# Fitting a helical minibinder to aspartate 1-decarboxylase

This site on bacterial aspartate 1-decarboxylase posed a problem of mixed chemistry. Its strands, loops and short helix set acidic and basic side chains among glycines and small polar and nonpolar residues, and a 76-residue minibinder had to meet them all with what was mainly one face of a helix. The structures and the changes in binding described here were all computed, with nothing measured by experiment.

Target sequence: MFRKVLHSKIHQAVVTEARPDYQGSLTIDANLLDQCGMRAHDAILVANCETGARFETYIFSGDRGSGVIGVNGAAAHLAKPGHRIIIIHWAYLDAKEAESHTPSVLLMNSDNTIREIVHHDLDRV

Starting binder: SEPLTPREIESLFAVTMARLAMFRRKLRQAPPGDEEKRREYRRRMAELIERLTELIEQAGASSPEFRQMLQDFLNQ

A model of the two together, with the target as the first chain:
């Protein structure tokens, strides 16, 4: 049996651009992707800290070190530049994998640099 | 759309300044002879400076501080 569990999370990143005419996605600075094990085209859940809106999309890789967080396509109506968002990444793990998995959470500074990386015990989810 | 709150303006100013710094680093580190990339980096910097100027105009009481921060950066 596989469980859908938190793999990693980017907590309170600041949206830098919104492009309603682009293909639906969220563009994320590649350095952030590397640090939390997210990859281009992975599915994510996004929660808007300012409005409470939540939506699902997938990842585009953005310029490394740029701090870019871009909301593309129809999702651009659900978050705008300046909004803080939470980016949630899931994994499907079997029982053995789930017992040893420790999700990573990136806590962000207001300039989209990483303030701290914390690890949580998966058994609490 | 609703106007940006003071917190949103501060956050967007900070991240836009960081992006401007990143493109300036790319411009300074660009290989000799790659004029296409250098022109692109200058264009992106100009766009970000324009966005910072617009944020400063919206910043109210914080406008003088934000303007000084941008001026200090550009003088480096």
């Amino acid at each position: 049996m596989f469980r859908k569990v938190l793999h990693s999370k980017i907590h309170q990143a600041v949206v830098t651009e919104a492009r309603p005419d682009y293909q639906g996605s969220l563009t994320i600075d590649a350095n952030l992707l590397d640090q939390c094990g997210m990859r281009a085209h992975d599915a994510i859940l996004v929660a808007n800290c300012e409005t409470g809106a939540r939506f699902e999309t997938y990842i585009f890789s953005g310029d490394r070190g740029s701090g870019v967080i871009g909301v593309n396509g129809a999702a651009a109506h659900l978050a705008k530049p300046g909004h803080r968002i939470i980016i949630i990444h899931w994994a499907y793990l079997d029982a053995k994998e789930a017992e040893s998995h420790t999700p990573s959470v990136l806590l962000m500074n207001s300039d989209n640099t990483i303030r701290e990386i914390v690890h949580h015990d998966l058994d609490r989810v | 759309s609703e106007p940006l709150t003071p917190r949103e303006i501060e956050s967007l100013f900070a991240v836009t300044m960081a992006r401007l710094a990143m493109f300036r680093r790319k411009l300074r580190q660009a290989p000799p002879g790659d004029e296409e990339k250098r022109r692109e980096y200058r264009r992106r910097m100009a766009e970000l400076i324009e966005r910072l100027t617009e944020l400063i105009e919206q910043a109210g009481a914080s406008s003088p501080e934000f303007r000084q921060m941008l001026q200090d950066f550009l003088n480096q």

At the start, the binder's first helix laid S11 on target V14, L12 on target P81 and G82, A14 on target D111, and V15 on target T16, D111 and N112. Farther along, binder R19 formed a salt bridge with target E17, and binder M22 rested on target S66. Every substitution below was in the binder, and each mutant was built on the running best and compared with it.

## The first helix and the N-terminal loop

R7L/L12I made the modelled interaction much weaker. Binder R7 had lain against the like-charged target R84, and binder L12 against target P81 and G82. The mutant could not be placed reliably on the target, so there were no new contacts to show which substitution was responsible.

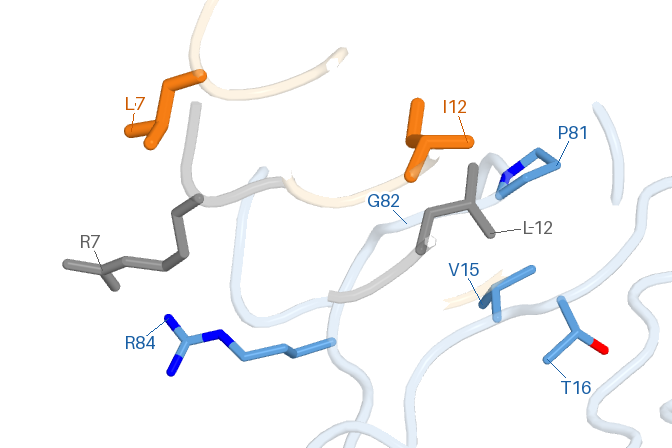
R7L and L12I near target P81, G82 and R84, with old side chains in gray, new ones in orange and target residues in blue. Here and below, any dashes link polar atoms that lie close in one sampled model; some don't hold up in repeat predictions, and the text doesn't count them.

With E2N/R25K, the predicted interaction was essentially unchanged. Binder N2 grazed target K80 as the glutamate had, and K25 gave up a faint contact with target G65. A salt bridge from binder R51 to target E17 and some extra packing appeared without a net benefit, and the starting design remained the running best.

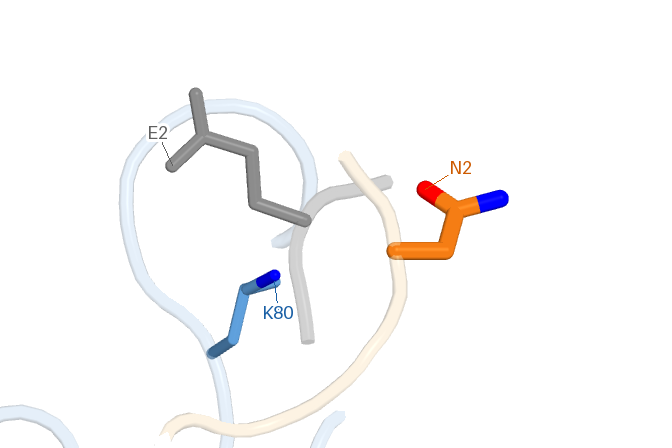
E2N beside target K80.

L12I/R25K weakened the modelled interaction, and again no dependable bound arrangement emerged. Since R25K had been tolerated alongside E2N, L12I was the likelier cause. Isoleucine branches closer to the backbone than leucine and may have fitted less well against target P81 and G82.

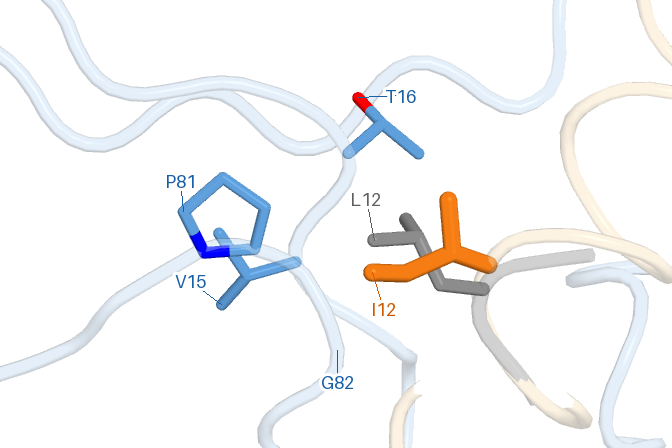
L12I with target V15, T16, P81 and G82.

S1W/F23Y strengthened the modelled interaction. Binder S1 had made no lasting contact, whereas the tryptophan spread across target H77, L78, A79, K80 and H83. At position 23, phenylalanine had only brushed target D63, and tyrosine, with its added hydroxyl, formed a hydrogen bond to it. Binder R19 also gained contact with target S66, and binder R51 paired with target E17. Both the broad ring and the new hydrogen bond plausibly helped, and the pair was carried forward.

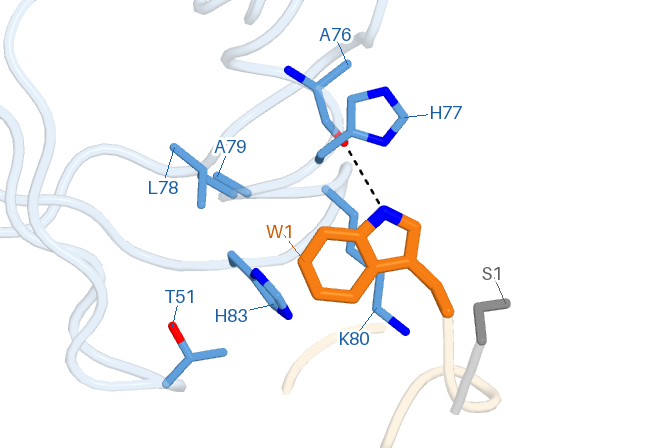
S1W with target H77, L78, A79, K80 and H83.

E8Q gave a stronger predicted interaction and joined the running best. Binder E8 had held its negative charge close to target E50. Glutamine, similar in size but neutral, kept the contact with target G82 and hydrogen-bonded to that same glutamate. Turning a repulsion into an attraction probably explained the gain, which came even though binder S11 loosened from target V14.

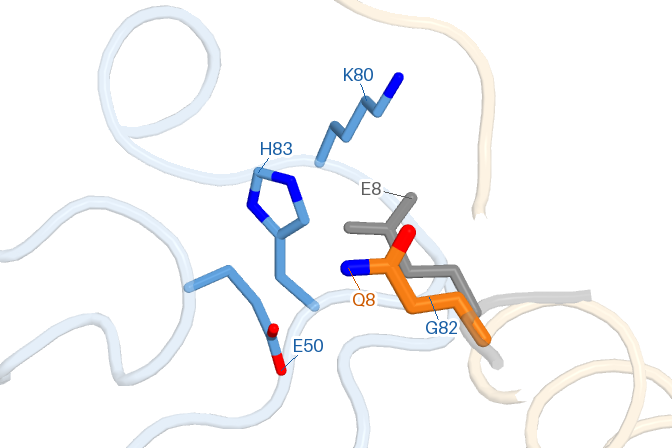
E8Q near target E50, G82 and H83.

## The middle of the first helix and its flanks

After A18V/M22H, the modelled interaction became much stronger. Binder V18 reached target D111, where alanine had made no stable contact, and H22 lay against target G65 as well as the S66 that methionine had touched. Binder A14 settled on target D111 and binder R19 on target G67, while binder L4 eased off target K80. A closer fit along the helix seemed the likely reason, though the two contributions could not be separated. Both substitutions were kept.

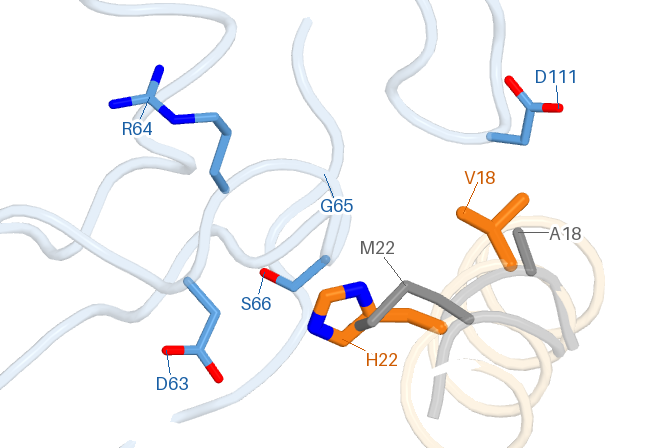
A18V and M22H with target G65, S66 and D111.

E2D left the computed interaction about where it was and was not adopted. Binder residue 2 had a backbone hydrogen bond to target K80 both before and after, which could explain why shortening its side chain mattered so little.

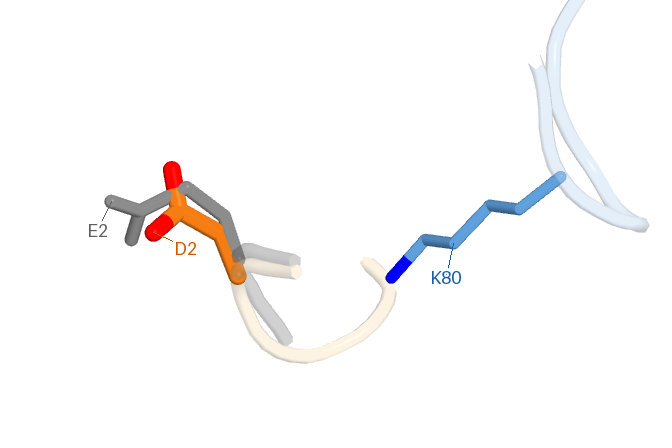
E2D next to target K80.

V15I/R51N weakened the modelled interaction sharply. Binder I15 touched the same target residues as valine, T16, D111 and N112, while N51 on the second helix lost the arginine's slight contacts with target T16 and E17. These small differences did not explain so large a loss.

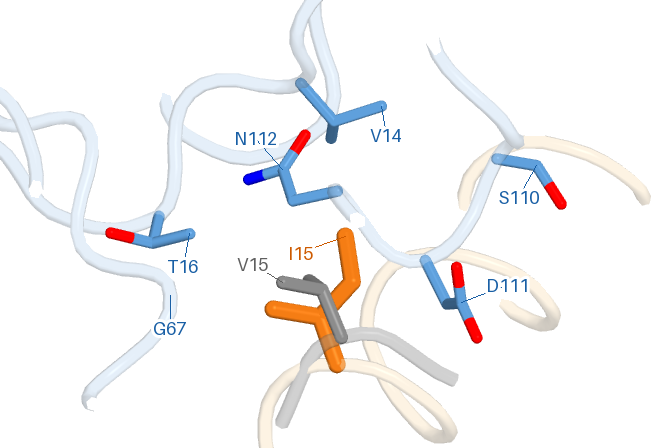
V15I among target T16, D111 and N112.

For L12T/H22T, the predicted interaction was far weaker. Binder T12 only skimmed target V14 and G82, giving up leucine's packing against target P81 and G82. Binder T22 stayed on target G65 and S66 and even added a hydrogen bond to the glycine's backbone. Lost nonpolar contact at position 12 was a plausible cause, but a cost from H22T could not be excluded.

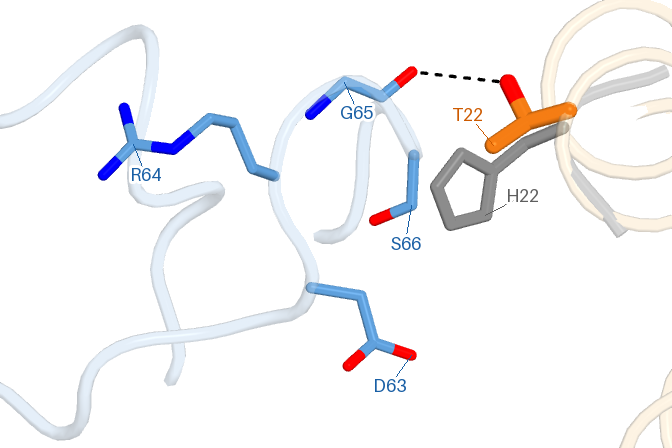
H22T beside the target loop from D63 to S66.

L12F/V15E produced a much weaker modelled interaction, with no trustworthy placement of the binder. Phenylalanine may have been too bulky against target P81 and G82, and glutamate would have brought a negative charge to where valine had met target D111. Either could have disrupted the fit.

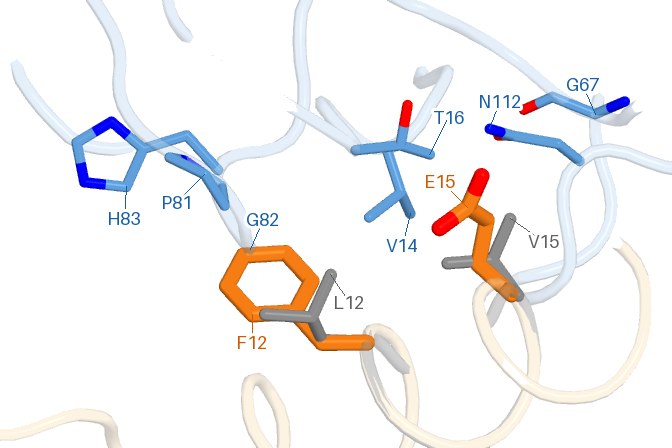
L12F and V15E, laid onto the earlier design's pose, near target T16, P81, G82 and N112.

## The target's D63 loop and K80 region

Y23V/R44K made the computed interaction weaker. Binder V23 could not replace tyrosine's hydrogen bond to target D63, and binder R19 lost both its bond to the backbone of target S66 and its contact with target G67. Binder R44 had sat near the like-charged target R19 and K44 no longer did, but any relief was apparently outweighed.

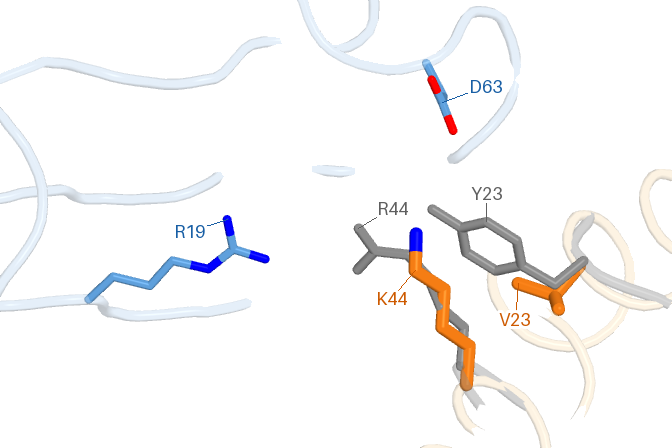
Y23V and R44K with target D63 and R19.

With R7K/H22Y, the modelled interaction held roughly steady. Binder K7 lacked the arginine's close approach to target R84, and Y22 extended the packing on target G65 and S66 to include D63. A larger ring thus seemed acceptable at position 22, although opposing effects could have cancelled. Neither substitution was retained.

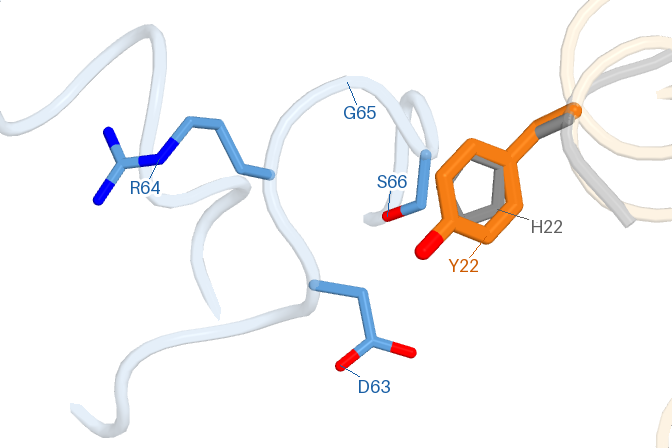
H22Y with target D63, G65 and S66.

E2R/Y23M weakened the predicted interaction. The backbone hydrogen bond from binder residue 2 to target K80 survived the charge reversal, but M23 made no consistent contact with the target. Binder R19 also lost its hold on target S66, G67 and V68. The resemblance to Y23V/R44K suggested that tyrosine's bond to target D63 helped seat this end of the helix on the loop.

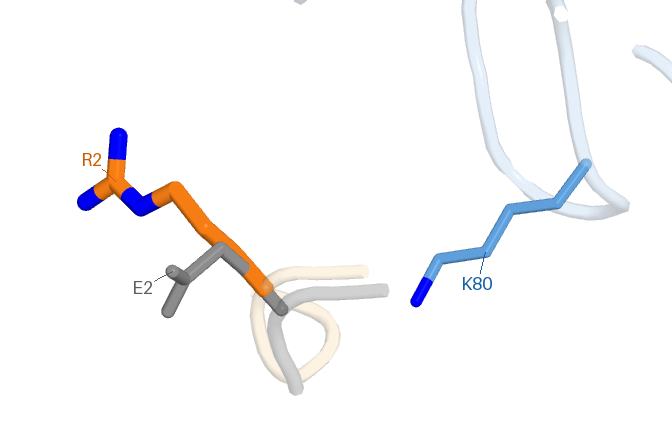
E2R beside target K80.

L4F/Y23D left the modelled interaction far weaker. Binder L4 had lightly touched target K80, P81 and G82, whereas F4 grazed only the proline, and binder W1 came away from target H77, L78 and A79. Binder D23 lost the hydrogen bond to target D63 and may have been repelled by that acid. A new salt bridge from binder R44 to target D63 did not make up the difference.

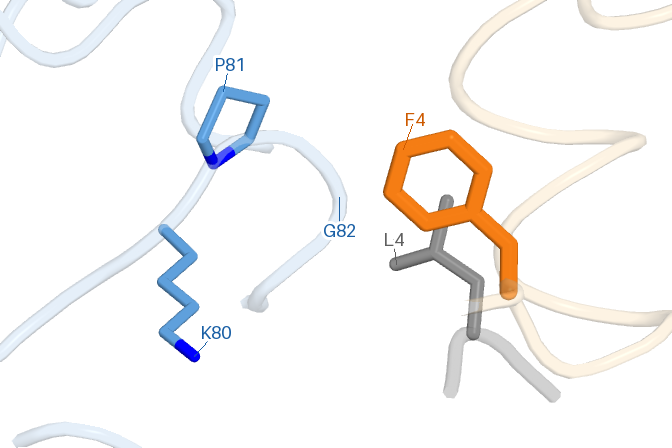
L4F near target K80, P81 and G82.

## Target E50 and the loops along the helix

Q8R/V18I caused a large weakening of the computed interaction. Binder R8 lay against target E50 but formed no salt bridge despite the opposite charges, and glutamine's hydrogen bond and contact with target G82 were gone. Binder I18 still met target D111, while binder R19 slipped from target S66 and G67. Either larger side chain may have disturbed the seating of the helix.

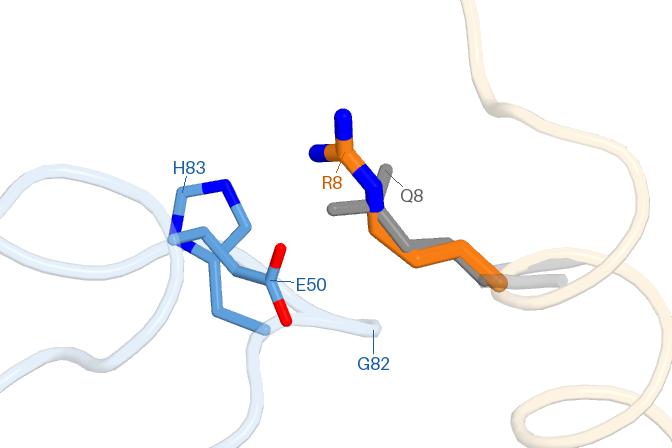
Q8R with target E50, G82 and H83.

Under S11T/H22T, the modelled interaction grew much weaker. Binder T11 pressed more fully on target S110 than serine had, T22 again bonded to the backbone of target G65, and binder K26 bonded to that of target R64. However, binder Q8 lost target E50 and G82, and binder A14 lost target D111. The helix may have shifted toward one loop at the expense of its other contacts. Threonine also tends to destabilize helices, but neither substitution was tested alone.

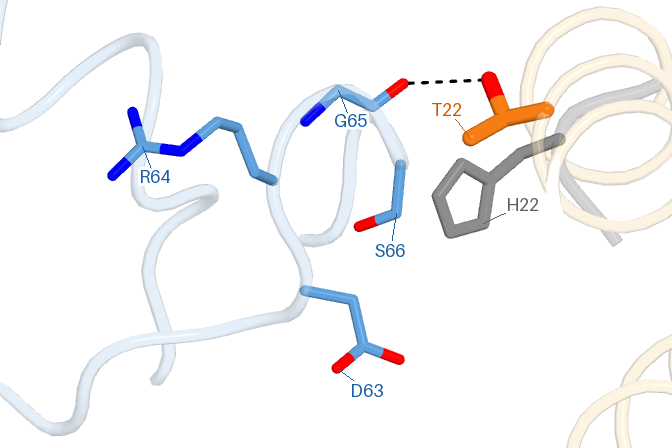
H22T near target R64, G65 and S66.

L4F on its own made the predicted interaction weaker. Binder F4 again only brushed target P81, and binder W1 again lost target H77, L78 and A79. Leucine therefore seemed to matter by allowing the tryptophan to lie in place, despite touching little of the target itself. The greater loss with L4F/Y23D suggested that Y23D had carried a cost of its own.

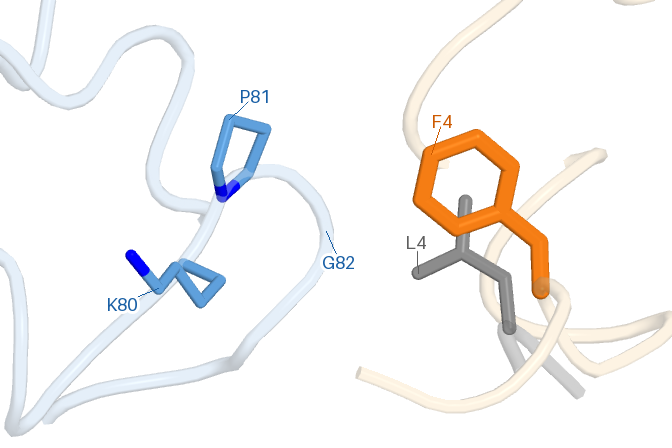
L4F alongside target K80, P81 and G82.

Q8E/H22Y gave a weaker modelled interaction. Binder E8 kept its contact with target G82 but exchanged the hydrogen bond to target E50 for a meeting of like charges. Binder Y22 covered target D63, G65 and S66 and hydrogen-bonded to the aspartate. Because H22Y had been tolerated alongside R7K, and E8Q alone had helped, the restored negative charge was the probable cause.

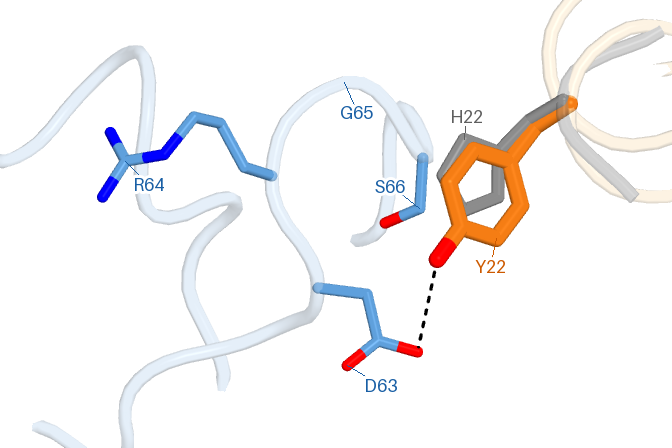
H22Y alongside target D63, R64, G65 and S66.

## The whole interface

The best design overall carried S1W/E8Q/A18V/M22H/F23Y. Its modelled interaction was much stronger than that of the starting binder, and its interface was predicted with confidence.

Final binder: WEPLTPRQIESLFAVTMVRLAHYRRKLRQAPPGDEEKRREYRRRMAELIERLTELIEQAGASSPEFRQMLQDFLNQ

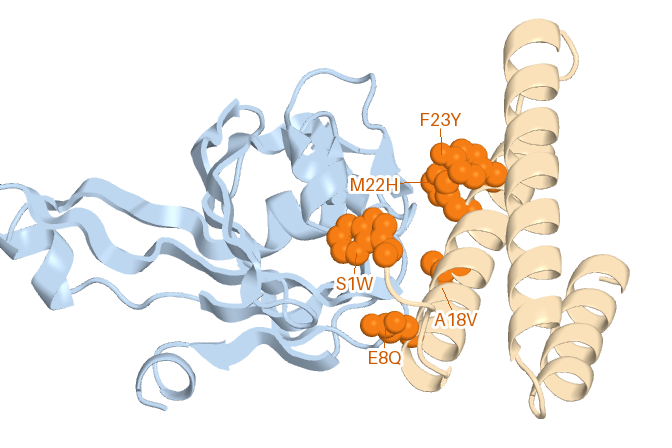
The final complex, with the target in pale blue, the binder in pale orange and the side chains changed by S1W/E8Q/A18V/M22H/F23Y as orange spheres.

The predictions favored a helix with a compact nonpolar middle: binder L12 on target P81 and G82, V15 on target T16, D111 and N112, and A14 and V18 on target D111. Toward the N-terminus, they favored a broad aromatic at binder position 1 over target H77 to K80 and H83, leucine at position 4, and a neutral amide at position 8 to bond with target E50. Binder position 2 kept its backbone bond with each side chain tried there once W1 was present.

At the other end, they favored a ring at binder position 22 against target G65 and S66, and tyrosine at position 23 to bond with target D63. Binder R19, never varied, linked target E17 to the loop from S66 to V68.

The predictions disfavored an acid at binder position 8, phenylalanine at position 4 and loss of the tyrosine at position 23. They also went against every mutant that replaced L12 or V15, put threonine at position 22 or put arginine at position 8, although each of these came with a second substitution. Added contacts did not reliably strengthen predicted binding, particularly when established ones were lost along the way.